# Side-chain replacements in a minibinder for ribosomal protein bS20

The target is small ribosomal subunit protein bS20.

Target sequence: MANTRSAKKMVRKIAARTDVNKARRSRVRTYVRKVEEAIASGDKPAAQEALKAAQPEIMRSVTKGVTHKNTASRKVSRLSARVKAMA

Starting binder sequence: MSRKRRLIRIGKALIRILKALLGEKGRRLLDLIMADLEEIERNPNDPEDAVDDVLELIDAIEIIYRVHQ

This is the structural model for those sequences.
């Protein structure tokens, strides 16, 4: 029981310290979070739709010079693999 | 210790703690995140890009915990 409350506090502290709020304001991060939320919920059709919307936004970050091409490709591939693995 | 390695250690520690608290569905999702962290750890390329990837994975860990707690 103490471990549960301690873990919850730790998660909140780490999120605040790792500047998660800054990442949440970026357009790409918002689209990626929607995919992650759909995956966590177990709703594969929703995750597929979210990924379909996120891919062009991730690729646009490469065009704008914010993200390296290889990094963007790995990001899409990792998300796609997780969506594909959903039951 | 680099920022990438520090953040990866934090993410792994969170996963280990949270796997003790969640059911099978949450654990499976956290196992996938662990695999991604390990892949990033093994690949020393572009530390700044890796930091962004690790931050996204930490956010995913938090989302999984919120949904499956």
């Amino acid at each position: 029981m103490a471990n549960t409350r301690s873990a919850k506090k730790m998660v909140r502290k780490i999120a605040a310290r790792t500047d998660v709020n800054k990442a949440r304001r970026s357009r790409v991060r918002t689209y990626v979070r929607k995919v992650e939320e759909a995956i966590a919920s177990g709703d594969k059709p929703a995750a597929q739709e979210a990924l379909k919307a996120a891919q062009p936004e991730i690729m646009r970050s490469v065009t704008k010079g914010v993200t390296h091409k290889n990094t963007a490709s790995r990001k899409v591939s990792r998300l796609s693999a997780r969506v594909k693995a959903m039951a | 210790m680099s920022r990438k390695r520090r953040l990866i250690r934090i993410g792994k520690a969170l996963i280990r703690i949270l796997k003790a608290l969640l059911g099978e569905k949450g654990r499976r999702l956290l196992d996938l995140i662990m695999a991604d962290l390990e892949e990033i750890e093994r690949n020393p390329n572009d530390p700044e890009d890796a930091v962004d990837d690790v931050l996204e994975l930490i956010d995913a860990i938090e989302i999984i915990y919120r949904v499956h707690q």

All structures and binding outcomes here come from computation, and none is measured.

## Candidate 1: L18R

Leu18, in the binder's first helix, rests against target Val11. With arginine there, computed binding goes down sharply, and the starting design remains the current lead. The variant cannot be placed reliably on the target. A charge at this hydrophobic spot may upset either the contact or the binder's own packing.

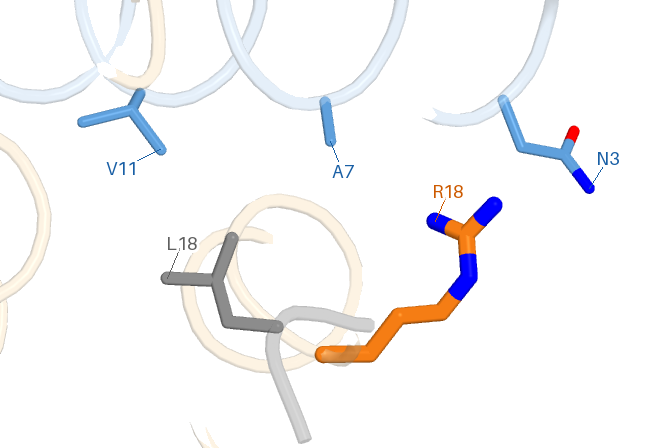
L18R laid onto the earlier pose near target Asn3, Ala7 and Val11, with the old side chain gray, the new one orange and target residues blue. The close-ups each come from a single predicted structure, whose polar contacts are dashed; only those that persist from model to model count as bonds in the text.

## Candidate 2: N45A

Asn45 sits in the loop before the binder's third helix and has no consistent target contact. The predicted effect of alanine is large and positive, making this the current lead.

Ala45 only grazes target Thr71 and Arg74, but its neighbors engage: binder Asp46 packs against target His68, and binder Glu48 forms a salt bridge with target Arg25. Meanwhile, the first helix gives up packing against target Met10, Val11 and Ile14. The smaller side chain probably lets the loop and the acidic residues after it settle against the target.

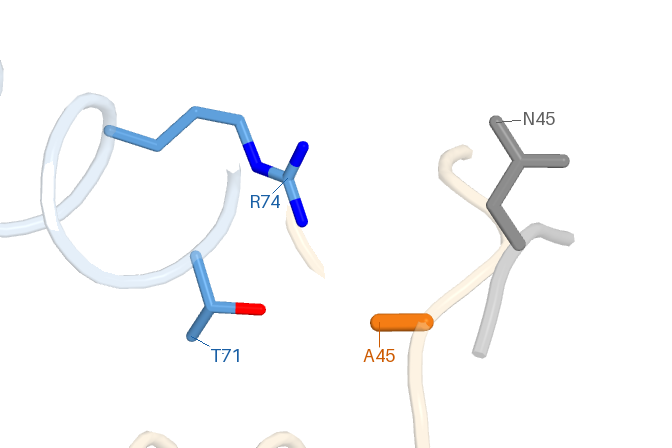
N45A with target Thr71 and Arg74.

## Candidate 3: L29M

In the binder's second helix, Leu29 just brushes target Ile39 and Ala40. The methionine variant is expected to be a stronger binder and becomes the current lead. Met29 makes fuller contact with target Ala40, perhaps because an unbranched, flexible chain reaches this small hydrophobic patch more easily. Elsewhere, binder Arg66 loses its salt bridge to target Glu37 and ends up near target Arg33.

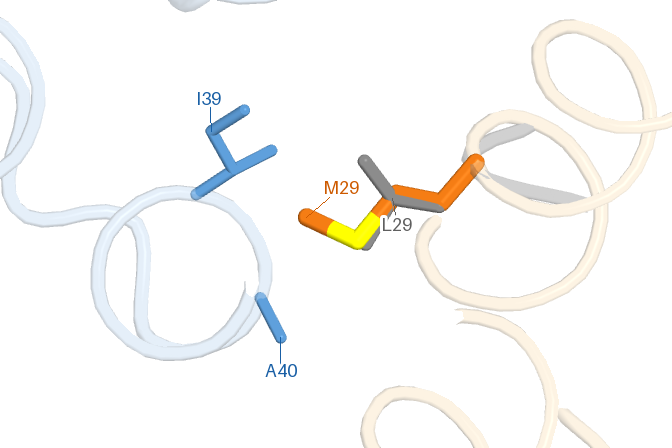
L29M with target Ile39 and Ala40, the old binder laid onto the new pose.

## Candidate 4: R66E

This replacement reverses the charge of Arg66, in the binder's third helix, which lies close to the similarly charged target Arg33. Predicted affinity decreases greatly, and the arginine is kept. Glu66 pairs with target Lys8, while binder Tyr65 gains a hydrogen bond to the backbone of target Thr4 and packs against Ala7. These changes look favorable, so the contacts do not explain the loss.

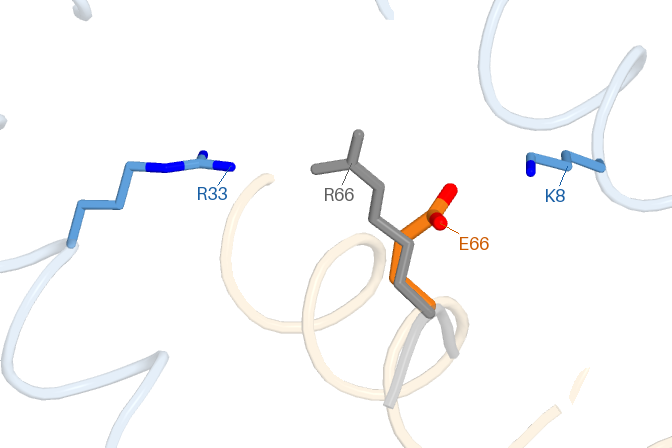
R66E with target Lys8 and Arg33.

## Candidate 5: Y65W

Next door, binder Tyr65 makes glancing contact with target Lys8 and Val11. Tryptophan is predicted to be harmless but brings no gain, and it is not adopted. The larger ring lies against target Thr4, Ala7, Lys8 and Val11, while binder Glu56 loses its packing with target Val32. Either these changes cancel, or covering the target's N-terminal stretch is worth little.

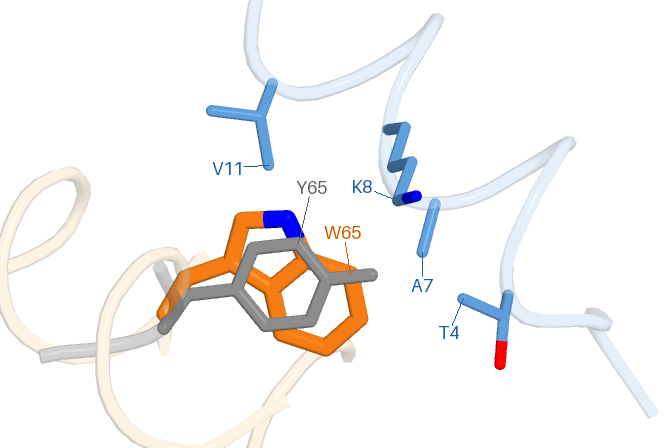
Y65W with target Thr4, Ala7, Lys8 and Val11.

## Candidate 6: N43E

Binder Asn43, in the same loop as Ala45, lightly touches target Arg74. With glutamate, computed binding stays about level, and the current lead is unchanged. Despite the nearby positive charge, Glu43 finds no lasting partner, which may be why it adds nothing here. Binder Ile63 also slips off target Arg33.

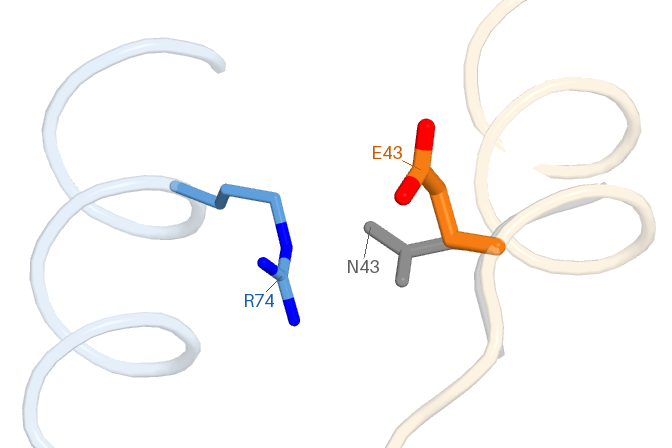
N43E with target Arg74.

## Candidate 7: D53Q

Asp53, in the binder's third helix, forms salt bridges with target Lys75 and Arg78. Glutamine is predicted to be very harmful, so the aspartate stays. Gln53 packs against target Thr71 and hydrogen-bonds to its backbone and to target Arg78, but the salt bridges are gone, as is a hydrogen bond from binder Asp49 to target His68. Neutral hydrogen bonds seem a poor substitute for a negative charge between basic side chains.

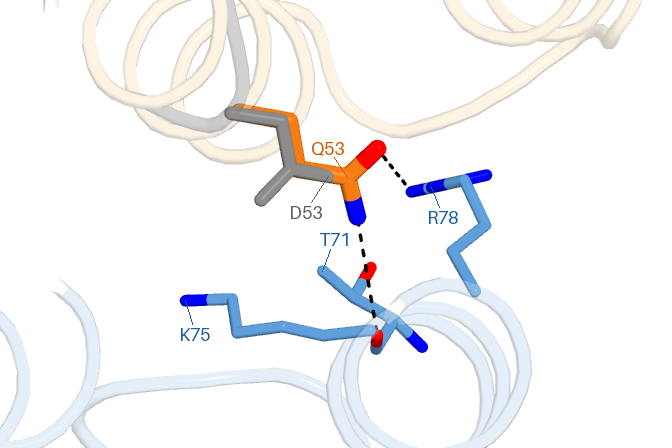
D53Q with target Thr71, Lys75 and Arg78.

## Candidate 8: I33V and N43E

Ile33, in the binder's second helix, packs against target Arg82, and binder Asn43 skims target Arg74. With valine and glutamate introduced together, predicted affinity increases, and both pass into the current lead.

Val33 hardly reaches target Arg82, while Glu43 now lies along target Arg74 and forms salt bridges with it and Arg78. Binder Glu39 loses its own bridge to Arg74, and binder Asp59 gains one to target Arg29. Since N43E alone made no difference, the smaller valine may let the helix shift enough for the glutamate to engage. I33V is not tried alone, so the gain belongs to the pair.

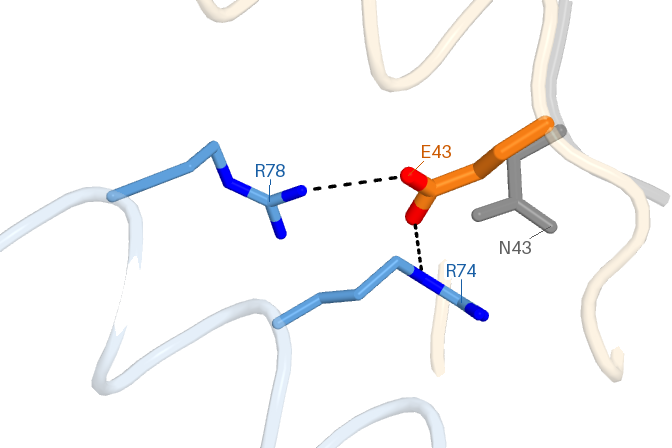
N43E with target Arg74 and Arg78.

## Candidate 9: A60K and I64M

On the binder's third helix, Ala60 sits against target Glu36, and Ile64 only just reaches target Ala40. The variant with lysine and methionine is expected to be a much weaker binder and is set aside. No dependable model of the complex emerges. Lysine might in principle pair with target Glu36, but it may be too long for a space that alanine fills. The methionine could also be responsible.

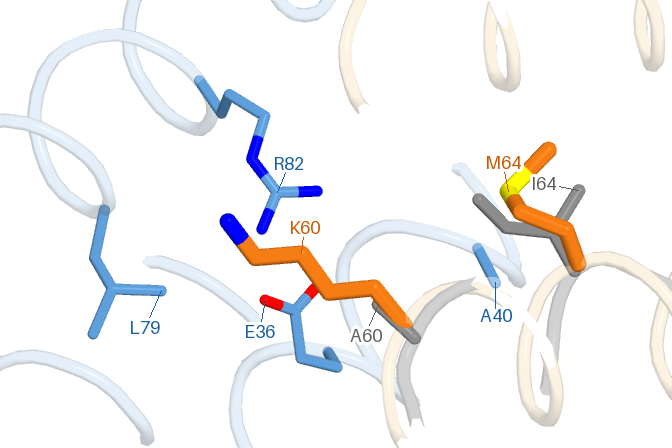
A60K and I64M laid onto the earlier pose, with target Glu36, Ala40, Leu79 and Arg82.

## Candidate 10: D49Q

Early in the binder's third helix, Asp49 packs against target Thr67 and Thr71 and hydrogen-bonds to Thr71 and to the backbone and side chain of target His68. Glutamine has a strongly negative predicted effect and is not kept.

Gln49 still lies against this target loop, but its hydrogen bonds go only to the backbone, at Val66 and His68. Binder Asp46 also loses its contact with target His68. The site appears to suit a short carboxylate, whose geometry and charge a longer amide cannot reproduce.

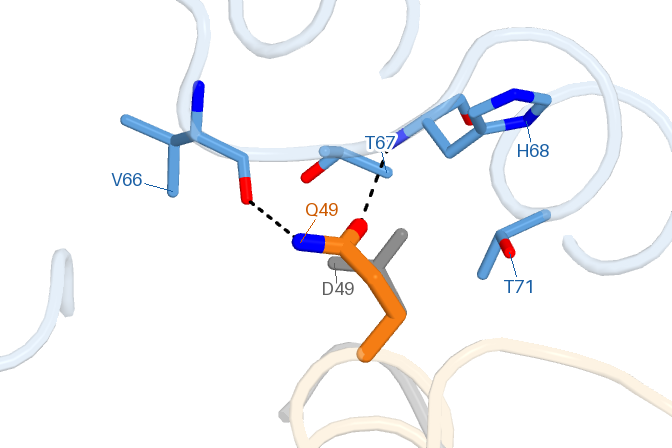
D49Q with target Val66, Thr67, His68 and Thr71, the old binder laid onto the new pose.

## Candidate 11: A45E and D52E

Binder Ala45 grazes target Thr71 and Arg74, and Asp52 in the third helix forms a salt bridge with target Arg25. When both become glutamate, computed binding goes down steeply, and neither is retained.

Glu45 gains a salt bridge with target Arg74, but Glu52 leaves target Arg25 and merely brushes Arg29. Binder Glu39, Asp46 and Asp49 lose interactions with target Arg78, His68 and Thr67, respectively. Added bulk in the loop, the longer acid at position 52, or both may unseat this end of the interface.

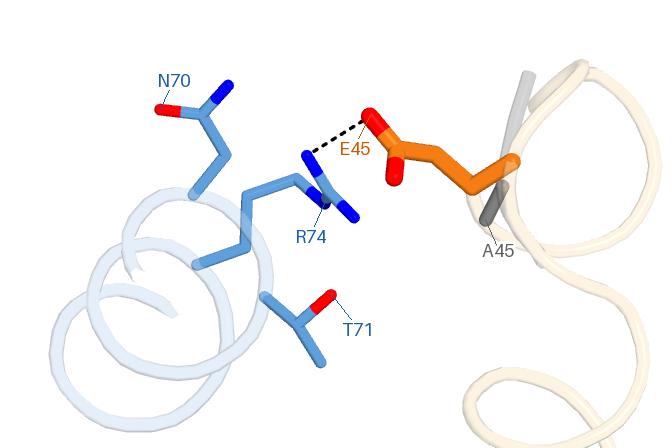
A45E with target Asn70, Thr71 and Arg74, the old binder laid onto the new pose.

## Candidate 12: E56I

Midway along the binder's third helix, Glu56 packs against target Val32 and Lys75 and forms a salt bridge with the lysine. Predicted affinity decreases markedly with isoleucine, so the current lead stands.

Ile56 contacts target Arg29 and Val32 but no longer engages Lys75. Binder Asp46 and Asp49 let go of target His68, and Asp49 pairs with target Arg25. The bridge to Lys75 may help hold the whole helix in position.

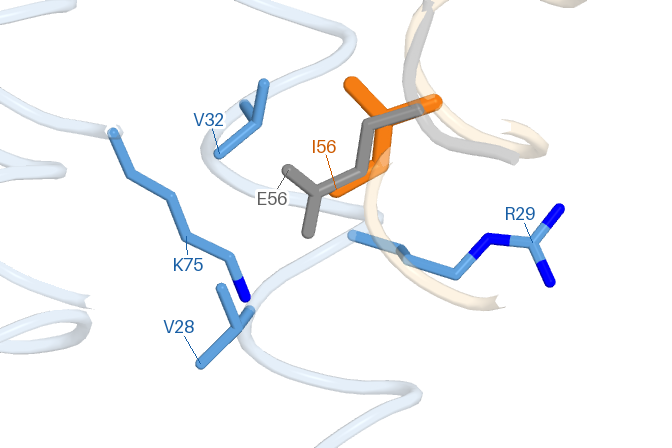
E56I with target Val28, Arg29, Val32 and Lys75.

## Candidate 13: D36R

Asp36, in the binder's second helix, lies against target Arg78 and pairs with target Arg82. Reversing its charge is predicted to be severely harmful, and the replacement is dropped. The variant has no trustworthy bound arrangement to inspect, but repulsion between the new arginine and those of the target is a likely cause.

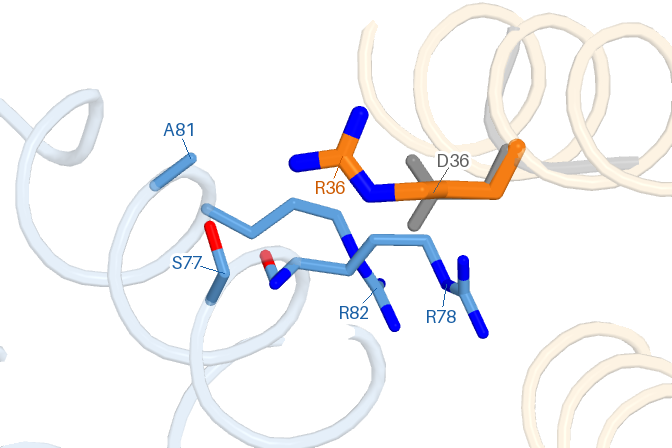
D36R laid onto the earlier pose, with target Ser77, Arg78, Ala81 and Arg82.

## Candidate 14: I40V

A turn further along, binder Ile40 leans on target Arg78. The predicted effect of valine is about neutral, and isoleucine is retained. Val40 makes only faint contact with the arginine, suggesting that this bit of packing contributes little.

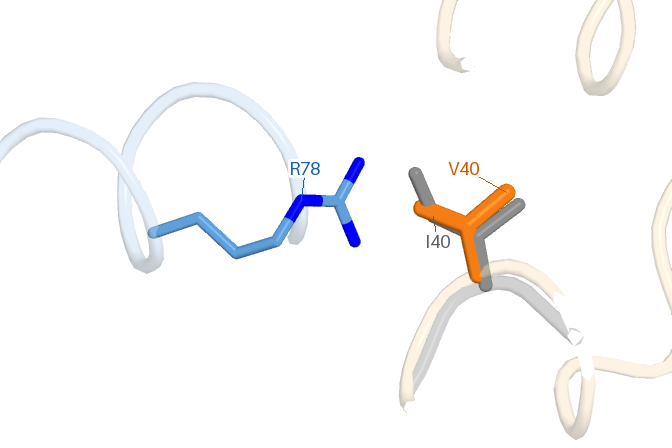
I40V with target Arg78, the old binder laid onto the new pose.

## Candidate 15: A45E and E56L

Glutamate replaces binder Ala45, at the edge of target Thr71 and Arg74, while leucine replaces binder Glu56, the partner of target Val32 and Lys75. This candidate is expected to be a far weaker binder and goes no further. Its position on the target is too uncertain to read contacts from. Losing the Lys75 salt bridge and crowding the loop are both plausible causes, and they cannot be separated here.

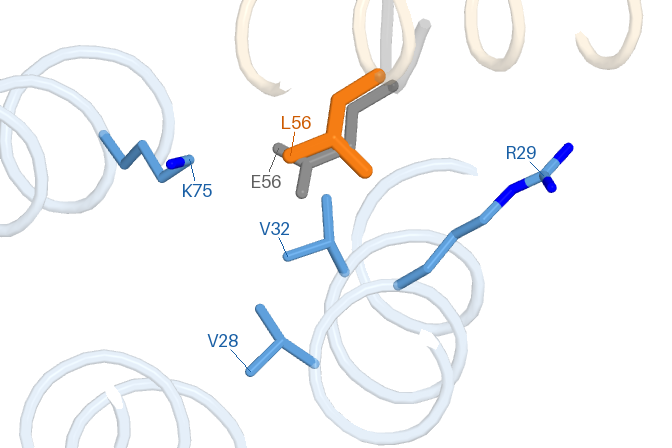
E56L with target Val28, Arg29, Val32 and Lys75.

## Candidate 16: E56Y

Here tyrosine takes the place of binder Glu56, which touches target Val32 and pairs with target Lys75. Computed binding goes down a long way, and the glutamate stays.

Tyr56 packs against target Arg29, Val32 and Lys75 but cannot form the salt bridge. Binder Asp36 loses its bridge to target Arg82, and binder Asp46 and Asp49 lose packing with target His68 and Thr67. Every variant that removes the acid at position 56 fares badly, which suggests that packing cannot replace its charge.

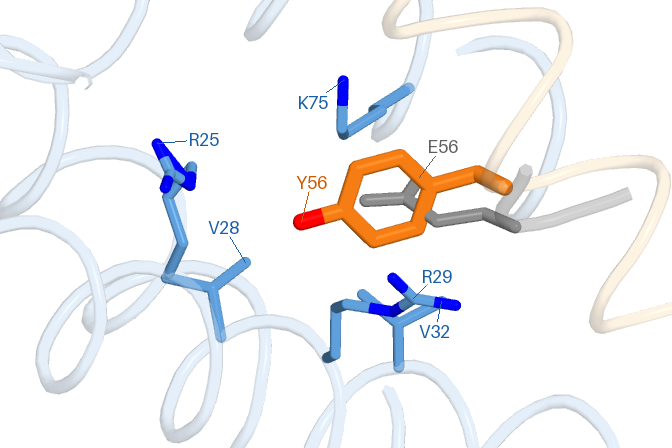
E56Y with target Arg25, Val28, Arg29, Val32 and Lys75.

## The resulting design

The best design is candidate 8, which carries L29M, I33V, N43E and N45A and is predicted to bind far more strongly than the start.

Final binder sequence: MSRKRRLIRIGKALIRILKALLGEKGRRMLDLVMADLEEIEREPADPEDAVDDVLELIDAIEIIYRVHQ

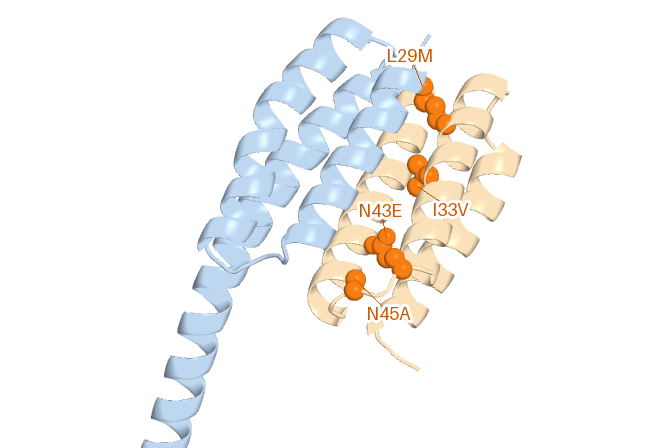
The whole final complex, with the target pale blue, the binder pale orange and the side chains that differ from the start as orange spheres.

## What bS20 wants from a binder

The predictions favor an acidic face on the binder's second and third helices, set against the target's lysine and arginines. The clearest requirements are binder Asp36 for target Arg82, Asp53 for target Lys75 and Arg78, Glu56 for target Lys75, and a short carboxylate at position 49 for target His68 and Thr71. In the final model, binder Glu39, Glu48, Asp52 and Asp59 extend this charge pairing, as does Glu43, which is favored in company with Val33.

Around these charges, the predictions favor a small residue at binder position 45 and methionine at position 29, against target Ala40. Binder positions 40 and 65 tolerate conservative replacements.

The changes to avoid are reversing the charge at binder position 36 or 66, removing it at 49, 53 or 56, and putting arginine at 18. Longer side chains at 45 and 52, or at 60 and 64, are also disfavored, though that evidence comes only from paired replacements.